Mutating a minibinder against a Gordonia LuxR-type protein

The target is an HTH luxR-type domain-containing protein from Gordonia, and the starting design is a 73-residue helical minibinder. All structures and changes in binding described here are computed, not measured.

Target sequence: MAAVVAEGDIFDAALAALIESAGYDATVVEPAQLTGLRNAAAILVRSAAMLGFVRRVPALRSVKIIFVGNGVAGFEHIRVSPRAPGAEEALHRALATAAGPPTPQSAPELANRVRLTERELEILRTYTLGATLRQTSRVHEIAESTVREHYRRVARRYEEAGRPIGNKAQLLVEFITDGWVRP

Starting design: SNLYEEIKKEAEEMFEELLKRVRDKELREDVELLKEEVLENLEDNRGNDEILEKYRKAAESYKELIEELIAQE

Structure prediction before any mutation:
């Protein structure tokens, strides 16, 4: 089990979903729960302060720490730079180092991956990464209604695969799971 | 802005009280670093009361963790 230390934003769930897509069990843990945490193979933190706190919890001294972030020097944790090229592969390597090989059942299978056209990916990457419909339509030189139609079609494909999409943030999580977007 | 100032003051008072109790230099440095991170996050979300309330709740979790670490000193 890999524990994600909560910061209270949407990236808590997004990081947990990425870990699960790599074939590991993930749990989001509040800081107050750290001293009682048992059976974690890895702890993921996004805060330099939290890195220091985790190392001071006696029950967690032997547990590997993965720091997801930039600019923290250190020898006792594995760093994953979330904006660097290959960040998802680096996360997978960090998880394998900390927790051993993933289970095949937890990894996304090729048959379960929702296939998108290259055009759909270009448009919906822009949209899911924070652009508005208007900004997305301007970047790709298409109507806002066209962006919305692509979103609806892709969301329907995910729903038909048993992965329902309720909003833009949820689509981002599924894109990360299928490897279309890095976190 | 009234909520931001209230939550900021609460966070500052919480960290001041905790820092008075910390004896270990390295723990003090990490608590000071967390304080900087929390205050920066509050400022970045100044206009969003829903997010500010989430940070207020997160501060309670930080406080509990830090108090346990202080007790282990």
């Amino acid at each position: 089990m890999a524990a994600v230390v909560a910061e209270g934003d949407i990236f808590d769930a997004a990081l947990a979903a990425l870990i699960e897509s790599a074939g590991y069990d993930a749990t989001v843990v509040e800081p107050a729960q750290l001293t009682g945490l048992r059976n974690a193979a890895a702890i993921l933190v996004r805060s330099a302060a939290m890195l220091g706190f985790v190392r001071r919890v006696p029950a967690l001294r032997s547990v590997k720490i993965i720091f997801v972030g930039n600019g923290v020097a250190g020898f006792e944790h594995i760093r994953v730079s979330p904006r660097a090229p290959g960040a998802e592969e680096a996360l997978h390597r960090a998880l394998a180092t900390a927790a051993g090989p993933p289970t095949p059942q937890s990894a996304p299978e090729l048959a379960n991956r929702v296939r998108l056209t290259e055009r759909e990916l270009e448009i919906l990457r822009t949209y899911t990464l924070g652009a508005t419909l208007r900004q997305t339509s301007r970047v790709h030189e298409i109507a806002e209604s066209t962006v919305r139609e692509h979103y609806r079609r892709v969301a329907r494909r995910y729903e038909e695969a048993g992965r329902p999409i309720g909003n833009k943030a949820q689509l981002l999580v599924e894109f990360i799971t299928d490897g279309w977007v890095r976190p | 802005s009234n909520l931001y100032e209230e939550i900021k003051k609460e966070a500052e008072e919480m960290f001041e009280e905790l820092l008075k109790r910390v004896r270990d230099k390295e723990l003090r440095e990490d608590v000071e670093l967390l304080k900087e991170e929390v205050l920066e996050n509050l400022e970045d979300n100044r206009g969003n009361d829903e997010i500010l309330e989430k940070y207020r709740k997160a501060a309670e979790s930080y406080k509990e963790l830090i108090e346990e670490l202080i007790a282990q000193e």

The binder rests on the target through its second and third helices. Binder L27, D30, V31, L34, L65, I66 and L69 surround target F53. Beside this cluster, binder D30 forms a salt bridge with target R56. Further along helix 2, binder L33 lies against target A48 and A49, and binder E37 hydrogen-bonds to target S47. Helix 3 also covers target P31, A32, L34, T35 and M50. Every mutation is in the binder, and each mutant is made from and compared with the baseline, the best design up to that point.

Mutant 1. K54Y replaces a helix 3 lysine that only grazes target G8. Predicted affinity falls. The tyrosine does settle against G8, but that glycine lies between the acidic target residues E7 and D9, so the lost positive charge may be worth more than the added packing.

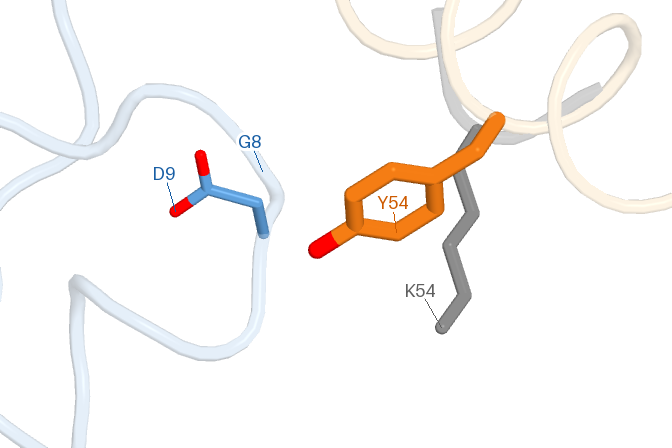
K54Y beside target G8 and D9, with the old side chain in gray, the new one in orange and target residues in blue. Throughout, dashed lines are the polar contacts of just the one model drawn; a bond that most other predictions lack is treated as absent in the text.

Mutant 2. L65A shortens the helix 3 leucine that contacts target P31, L34, M50 and F53. Predicted binding is greatly reduced, and the binder can no longer be placed reliably on the target. Alanine is probably too small to fill this hydrophobic hollow in the middle of the interface.

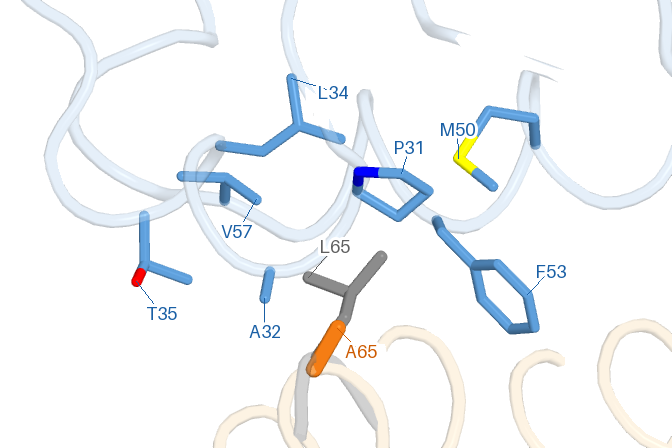
L65A with target P31, L34, M50 and F53.

Mutant 3. L27V+D30Y+E68Q changes a leucine lying on target F53 and R56, an aspartate that touches F53 and pairs with R56, and a glutamate hydrogen-bonded to target T35. Predicted affinity drops steeply, with no dependable bound arrangement. Disturbed packing around F53 is a possible cause, though no single mutation can be blamed.

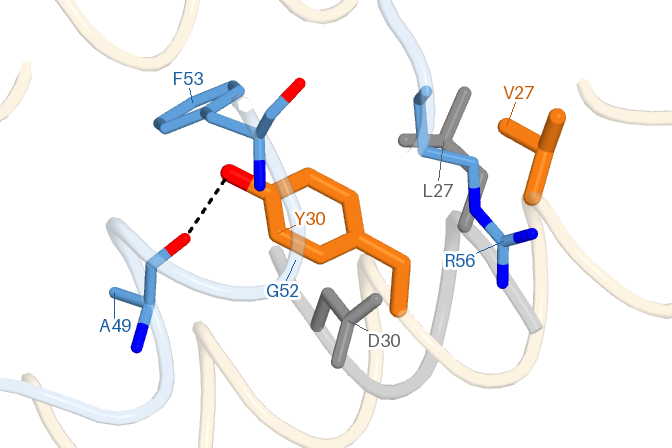
D30Y and L27V near target F53 and R56.

Mutant 4. K54R+E68Y+L69F alters helix 3, where K54 brushes target G8, E68 hydrogen-bonds to target T35, and L69 rests on target F53 and R56. Predicted affinity rises, and this mutant becomes the baseline. R54 packs against G8 while staying positive, Y68 lies on T35 without the hydrogen bond, and F69 reaches target V57 as well as F53 and R56. Binder L65 loses touch with target L34 and M50. Broader coverage by the larger side chains may explain the gain, but the credit belongs to the set.

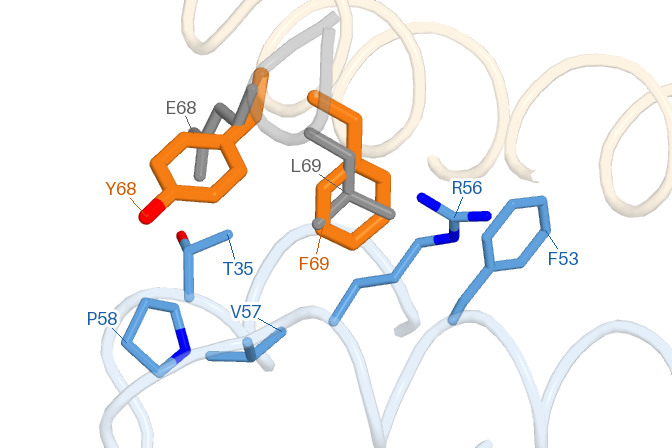
L69F and E68Y with target T35, F53, R56 and V57.

Mutant 5. L27I+E37Q+F69V changes two residues that lie on target F53 and R56, with F69 also on V57, and the glutamate that hydrogen-bonds to target S47 and the backbone of A48 and A49. Predicted binding is reduced. I27 leaves F53, V69 leaves V57, and Q37 makes none of those hydrogen bonds. Binder Y68 picks up target V57 and P58, but binder L34 loses F53, and binder D24 and E26 lose their polar links to R56. The β-branched replacements may fit poorly around F53, although Q37 could also contribute.

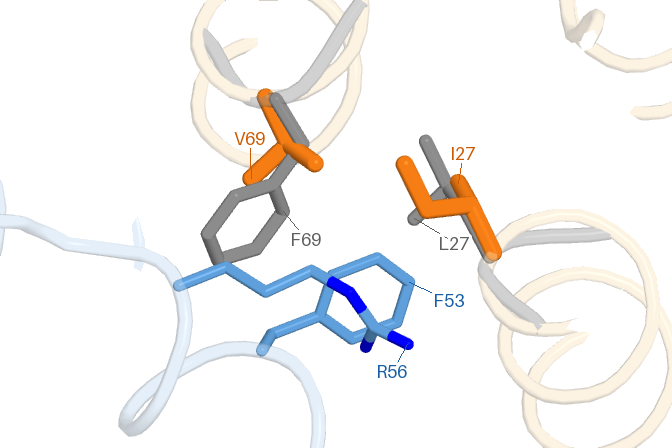
F69V and L27I beside target F53 and R56.

Mutant 6. L33W enlarges the helix 2 leucine that lies across target A48 and A49. Predicted affinity falls. Tryptophan touches the same alanines, so the contacts do not explain the loss; its bulk may simply be awkward on this shallow surface.

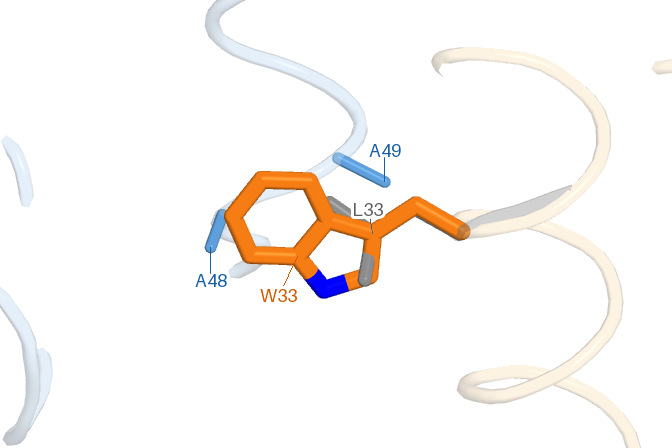
L33W over target A48 and A49.

Mutant 7. N41K replaces a helix 2 asparagine that only just reaches target E7. Predicted binding is improved, and K41 joins the baseline. The lysine forms a salt bridge with E7. As this is the only mutation, the gain likely comes from a longer, positive side chain meeting the target's acidic loop.

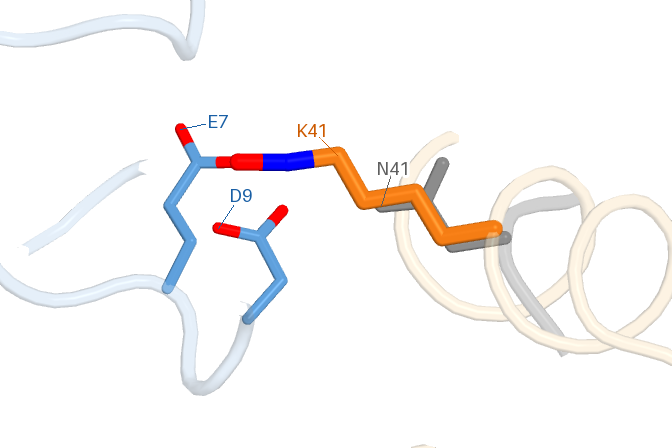
N41K near target E7 and D9.

Mutant 8. K57R exchanges a helix 3 lysine that has no lasting contact with the target. Predicted binding is essentially unchanged, and the baseline keeps K57. Arginine finds no steady partner either and carries the same charge, so the target probably senses little difference.

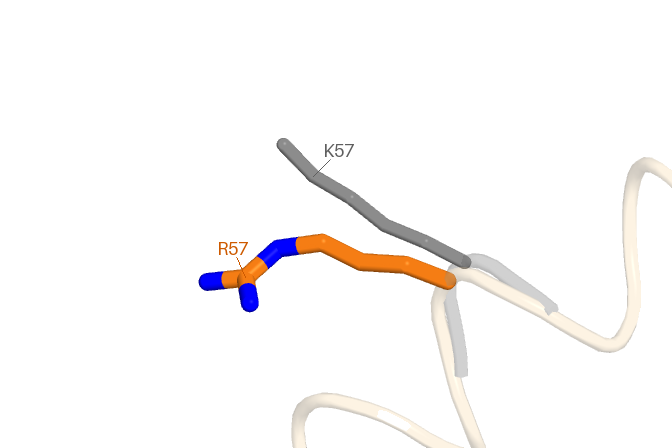
K57R, with no target residue near enough to be drawn.

Mutant 9. E26D+E43R+A58L changes a glutamate that skims target R56, another with no steady target contact, and an alanine at the fringe of target E7 and G8. Predicted affinity stays about level, so none is kept. D26 makes a backbone hydrogen bond with R56, R43 engages nothing consistently, and L58 packs against target E7 and P31, while binder E37 loses its packing on target S47. These peripheral changes may be minor or may offset one another.

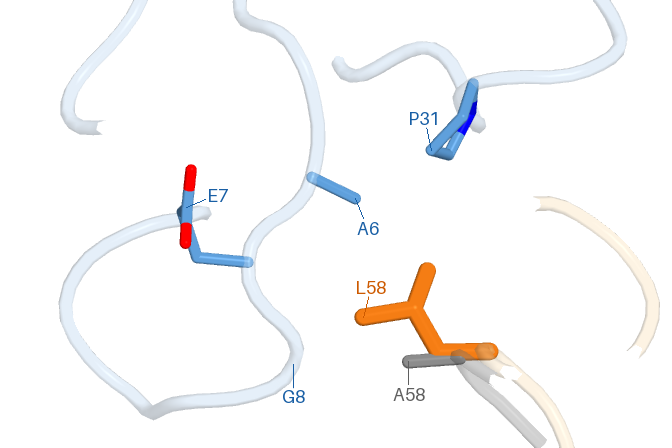
A58L with target A6, E7, G8 and P31.

Mutant 10. V31Q+L33Y+L65Y replaces a valine on target F53, the leucine on target A48 and A49, and the leucine on target P31 and F53. Predicted affinity falls sharply. The binder is modelled in a different position, with Y65 on target T126 and L129, Y33 grazing target A169, and Q31 without a steady partner. Polar groups in the hydrophobic center plausibly spoil the original fit, though the mutations cannot be separated.

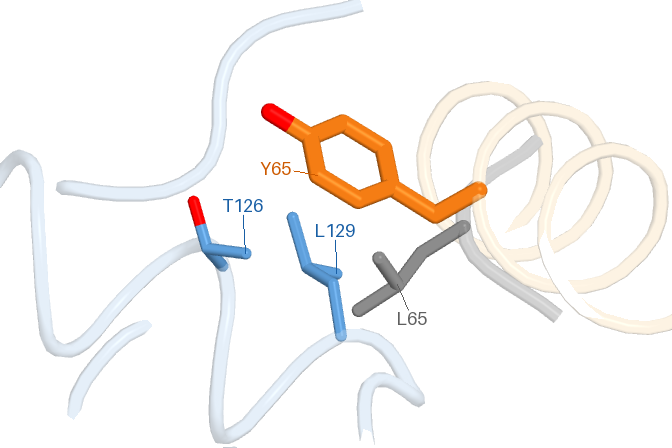
L65Y with target T126 and L129.

Mutant 11. A58L, now alone, enlarges the alanine that lightly touches target E7 and G8. Predicted binding is about the same, and A58 stays. Leucine again meets target E7 and P31, but binder R54 comes off target G8. The mutation seems to trade one edge contact for another.

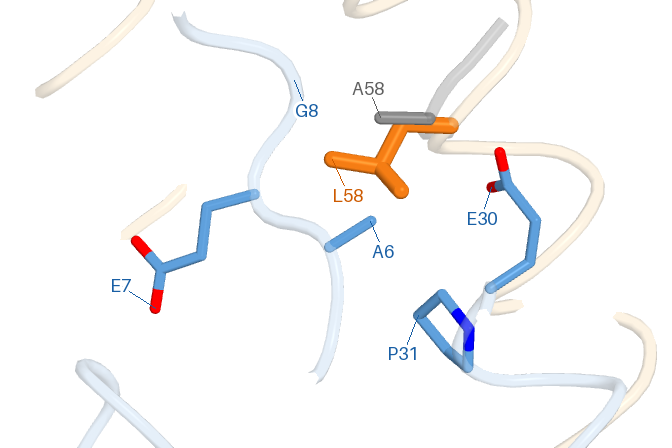
A58L beside target E7, G8, E30 and P31.

Mutant 12. D30F+A58N+L65F changes the aspartate on target F53 and R56, the alanine near target E7 and G8, and the leucine on target P31 and F53. Predicted affinity hardly moves, and the baseline stands. F30 covers target G52, F53 and R56, N58 rests on E7 and G8, and F65 spreads over target P31, L34, T35, M50, F53 and V57. Binder E26 takes over the salt bridge to R56 and binder Y55 reaches G8, while binder L27 loses R56. Position 65 appears to accept a large nonpolar ring in this combination, but wider contact brings no net gain.

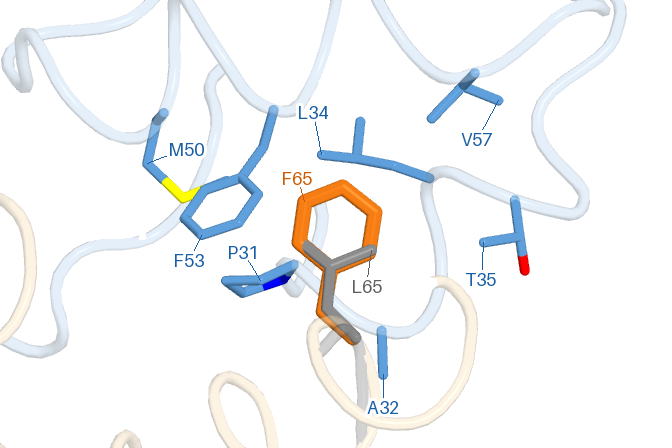
L65F among target P31, L34, T35, M50, F53 and V57.

Mutant 13. V31P+R54K+E64D alters the valine on target F53, the arginine on target G8, and a glutamate on target A32. Predicted binding is severely reduced, and no trustworthy complex emerges. Lysine at 54 was compatible with the starting interface, so suspicion falls mainly on proline, which could distort helix 2 where it meets F53. A contribution from D64 is not excluded.

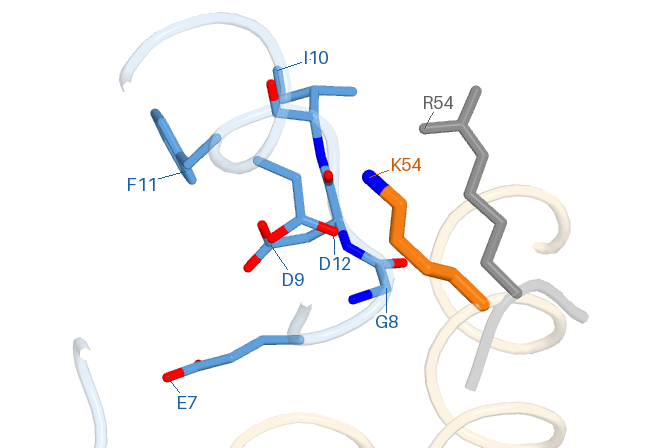
R54K beside target E7, G8 and D9.

Mutant 14. E26D+E37D+F69L shortens the glutamate grazing target R56, the glutamate hydrogen-bonded to target S47, A48 and A49, and the phenylalanine on target F53, R56 and V57. Predicted binding is roughly unchanged, and the mutations are not adopted. D37 has no steady contact, L69 gives up V57, and binder L33 and L34 lift off the target alanines. D26 gains a backbone hydrogen bond with R56, and binder Y68 reaches target P58. These gains may compensate, but neither E37 nor the ring at 69 looks indispensable.

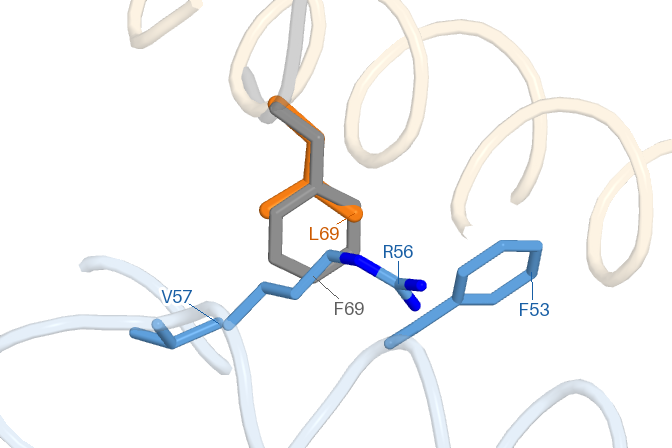
F69L with target F53, R56 and V57.

Mutant 15. D30P replaces the helix 2 aspartate that touches target F53 and pairs with R56. Predicted affinity holds about steady, and D30 remains in the baseline. Proline keeps the F53 contact without the salt bridge, and binder R54 slips off target G8. This charge pair therefore seems dispensable. Proline may be tolerated because position 30 lies fairly early in the helix.

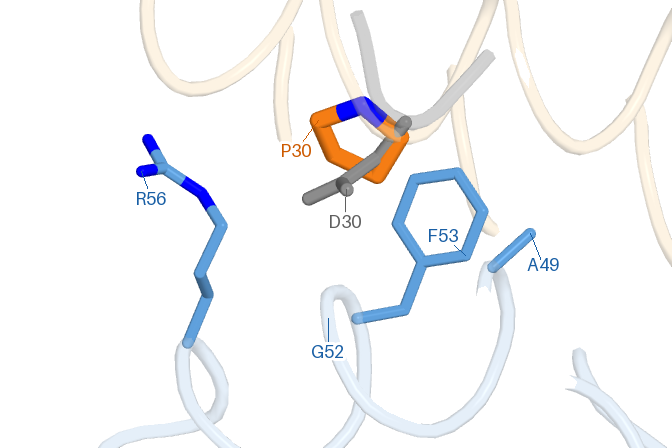
D30P near target G52, F53 and R56.

Mutant 16. L27F+L34A+K41N changes the leucine on target F53 and R56, the leucine on target A49 and F53, and the lysine paired with target E7. Predicted affinity falls a long way. F27 keeps the same partners, but A34 no longer reaches A49, N41 forfeits the salt bridge, and binder Y62 shifts from target P31 to F53. Undoing N41K probably costs something, and the gap left by A34 or crowding by F27 may add to it.

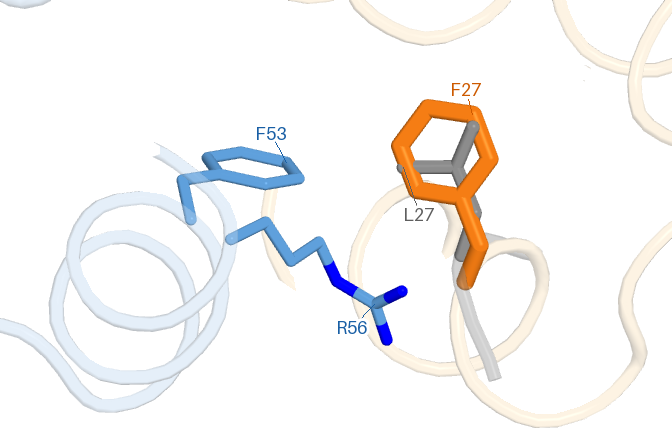
L27F against target F53 and R56.

Mutant 17. L27I+D30N+I51M replaces the leucine and aspartate that both contact target F53 and R56, along with a helix 3 isoleucine that has no steady target contact. Predicted binding is much reduced. The modelled binder moves elsewhere: N30 hydrogen-bonds to the backbone of target G130 and touches T132, while I27 and M51 graze target Q135 and V173, respectively. Since D30P gave up the salt bridge at no evident cost, poor packing by I27 or an internal disturbance from M51 may matter more.

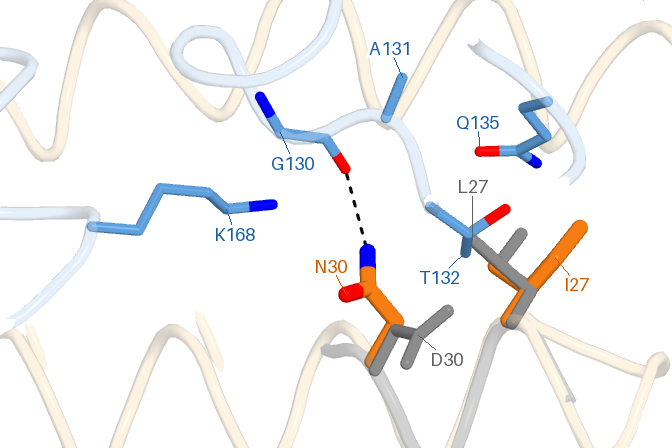
D30N and L27I near target G130, T132 and Q135.

The best design overall is mutant 7, which carries N41K+K54R+E68Y+L69F. Its interface is modelled with confidence, and its predicted affinity is higher than that of the starting design.

Final design: SNLYEEIKKEAEEMFEELLKRVRDKELREDVELLKEEVLEKLEDNRGNDEILERYRKAAESYKELIEYFIAQE

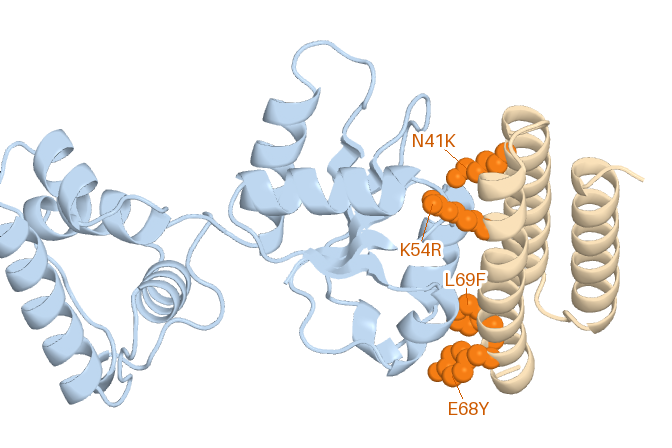
The final complex, with the target in pale blue, the binder in pale orange and the side chains that differ from the start as orange spheres.

Against this target, the predictions favor a hydrophobic collar around target F53, supplied by binder L27, V31, L34, L65, I66 and F69, with binder Y62 covering target P31 and M50. Position 65 needs a substantial nonpolar side chain: leucine serves, phenylalanine is tolerated in combination, and alanine is strongly disfavored. Position 69 accepts leucine or phenylalanine, the latter improving predicted binding together with R54 and with Y68 on target T35. Leucine at 27 and 34 and valine at 31 are the safer choices, since every mutant replacing them fares worse, though always alongside other mutations.

At the target's acidic loop, the predictions favor positive charge, most clearly lysine at binder position 41 facing target E7, with arginine or lysine at 54. The polar contacts of binder D30 and E37 appear more negotiable, and the substitutions tried at 57 and 58 add nothing. Best avoided are tyrosine at 54, tryptophan at 33 and, more tentatively, proline or glutamine at 31.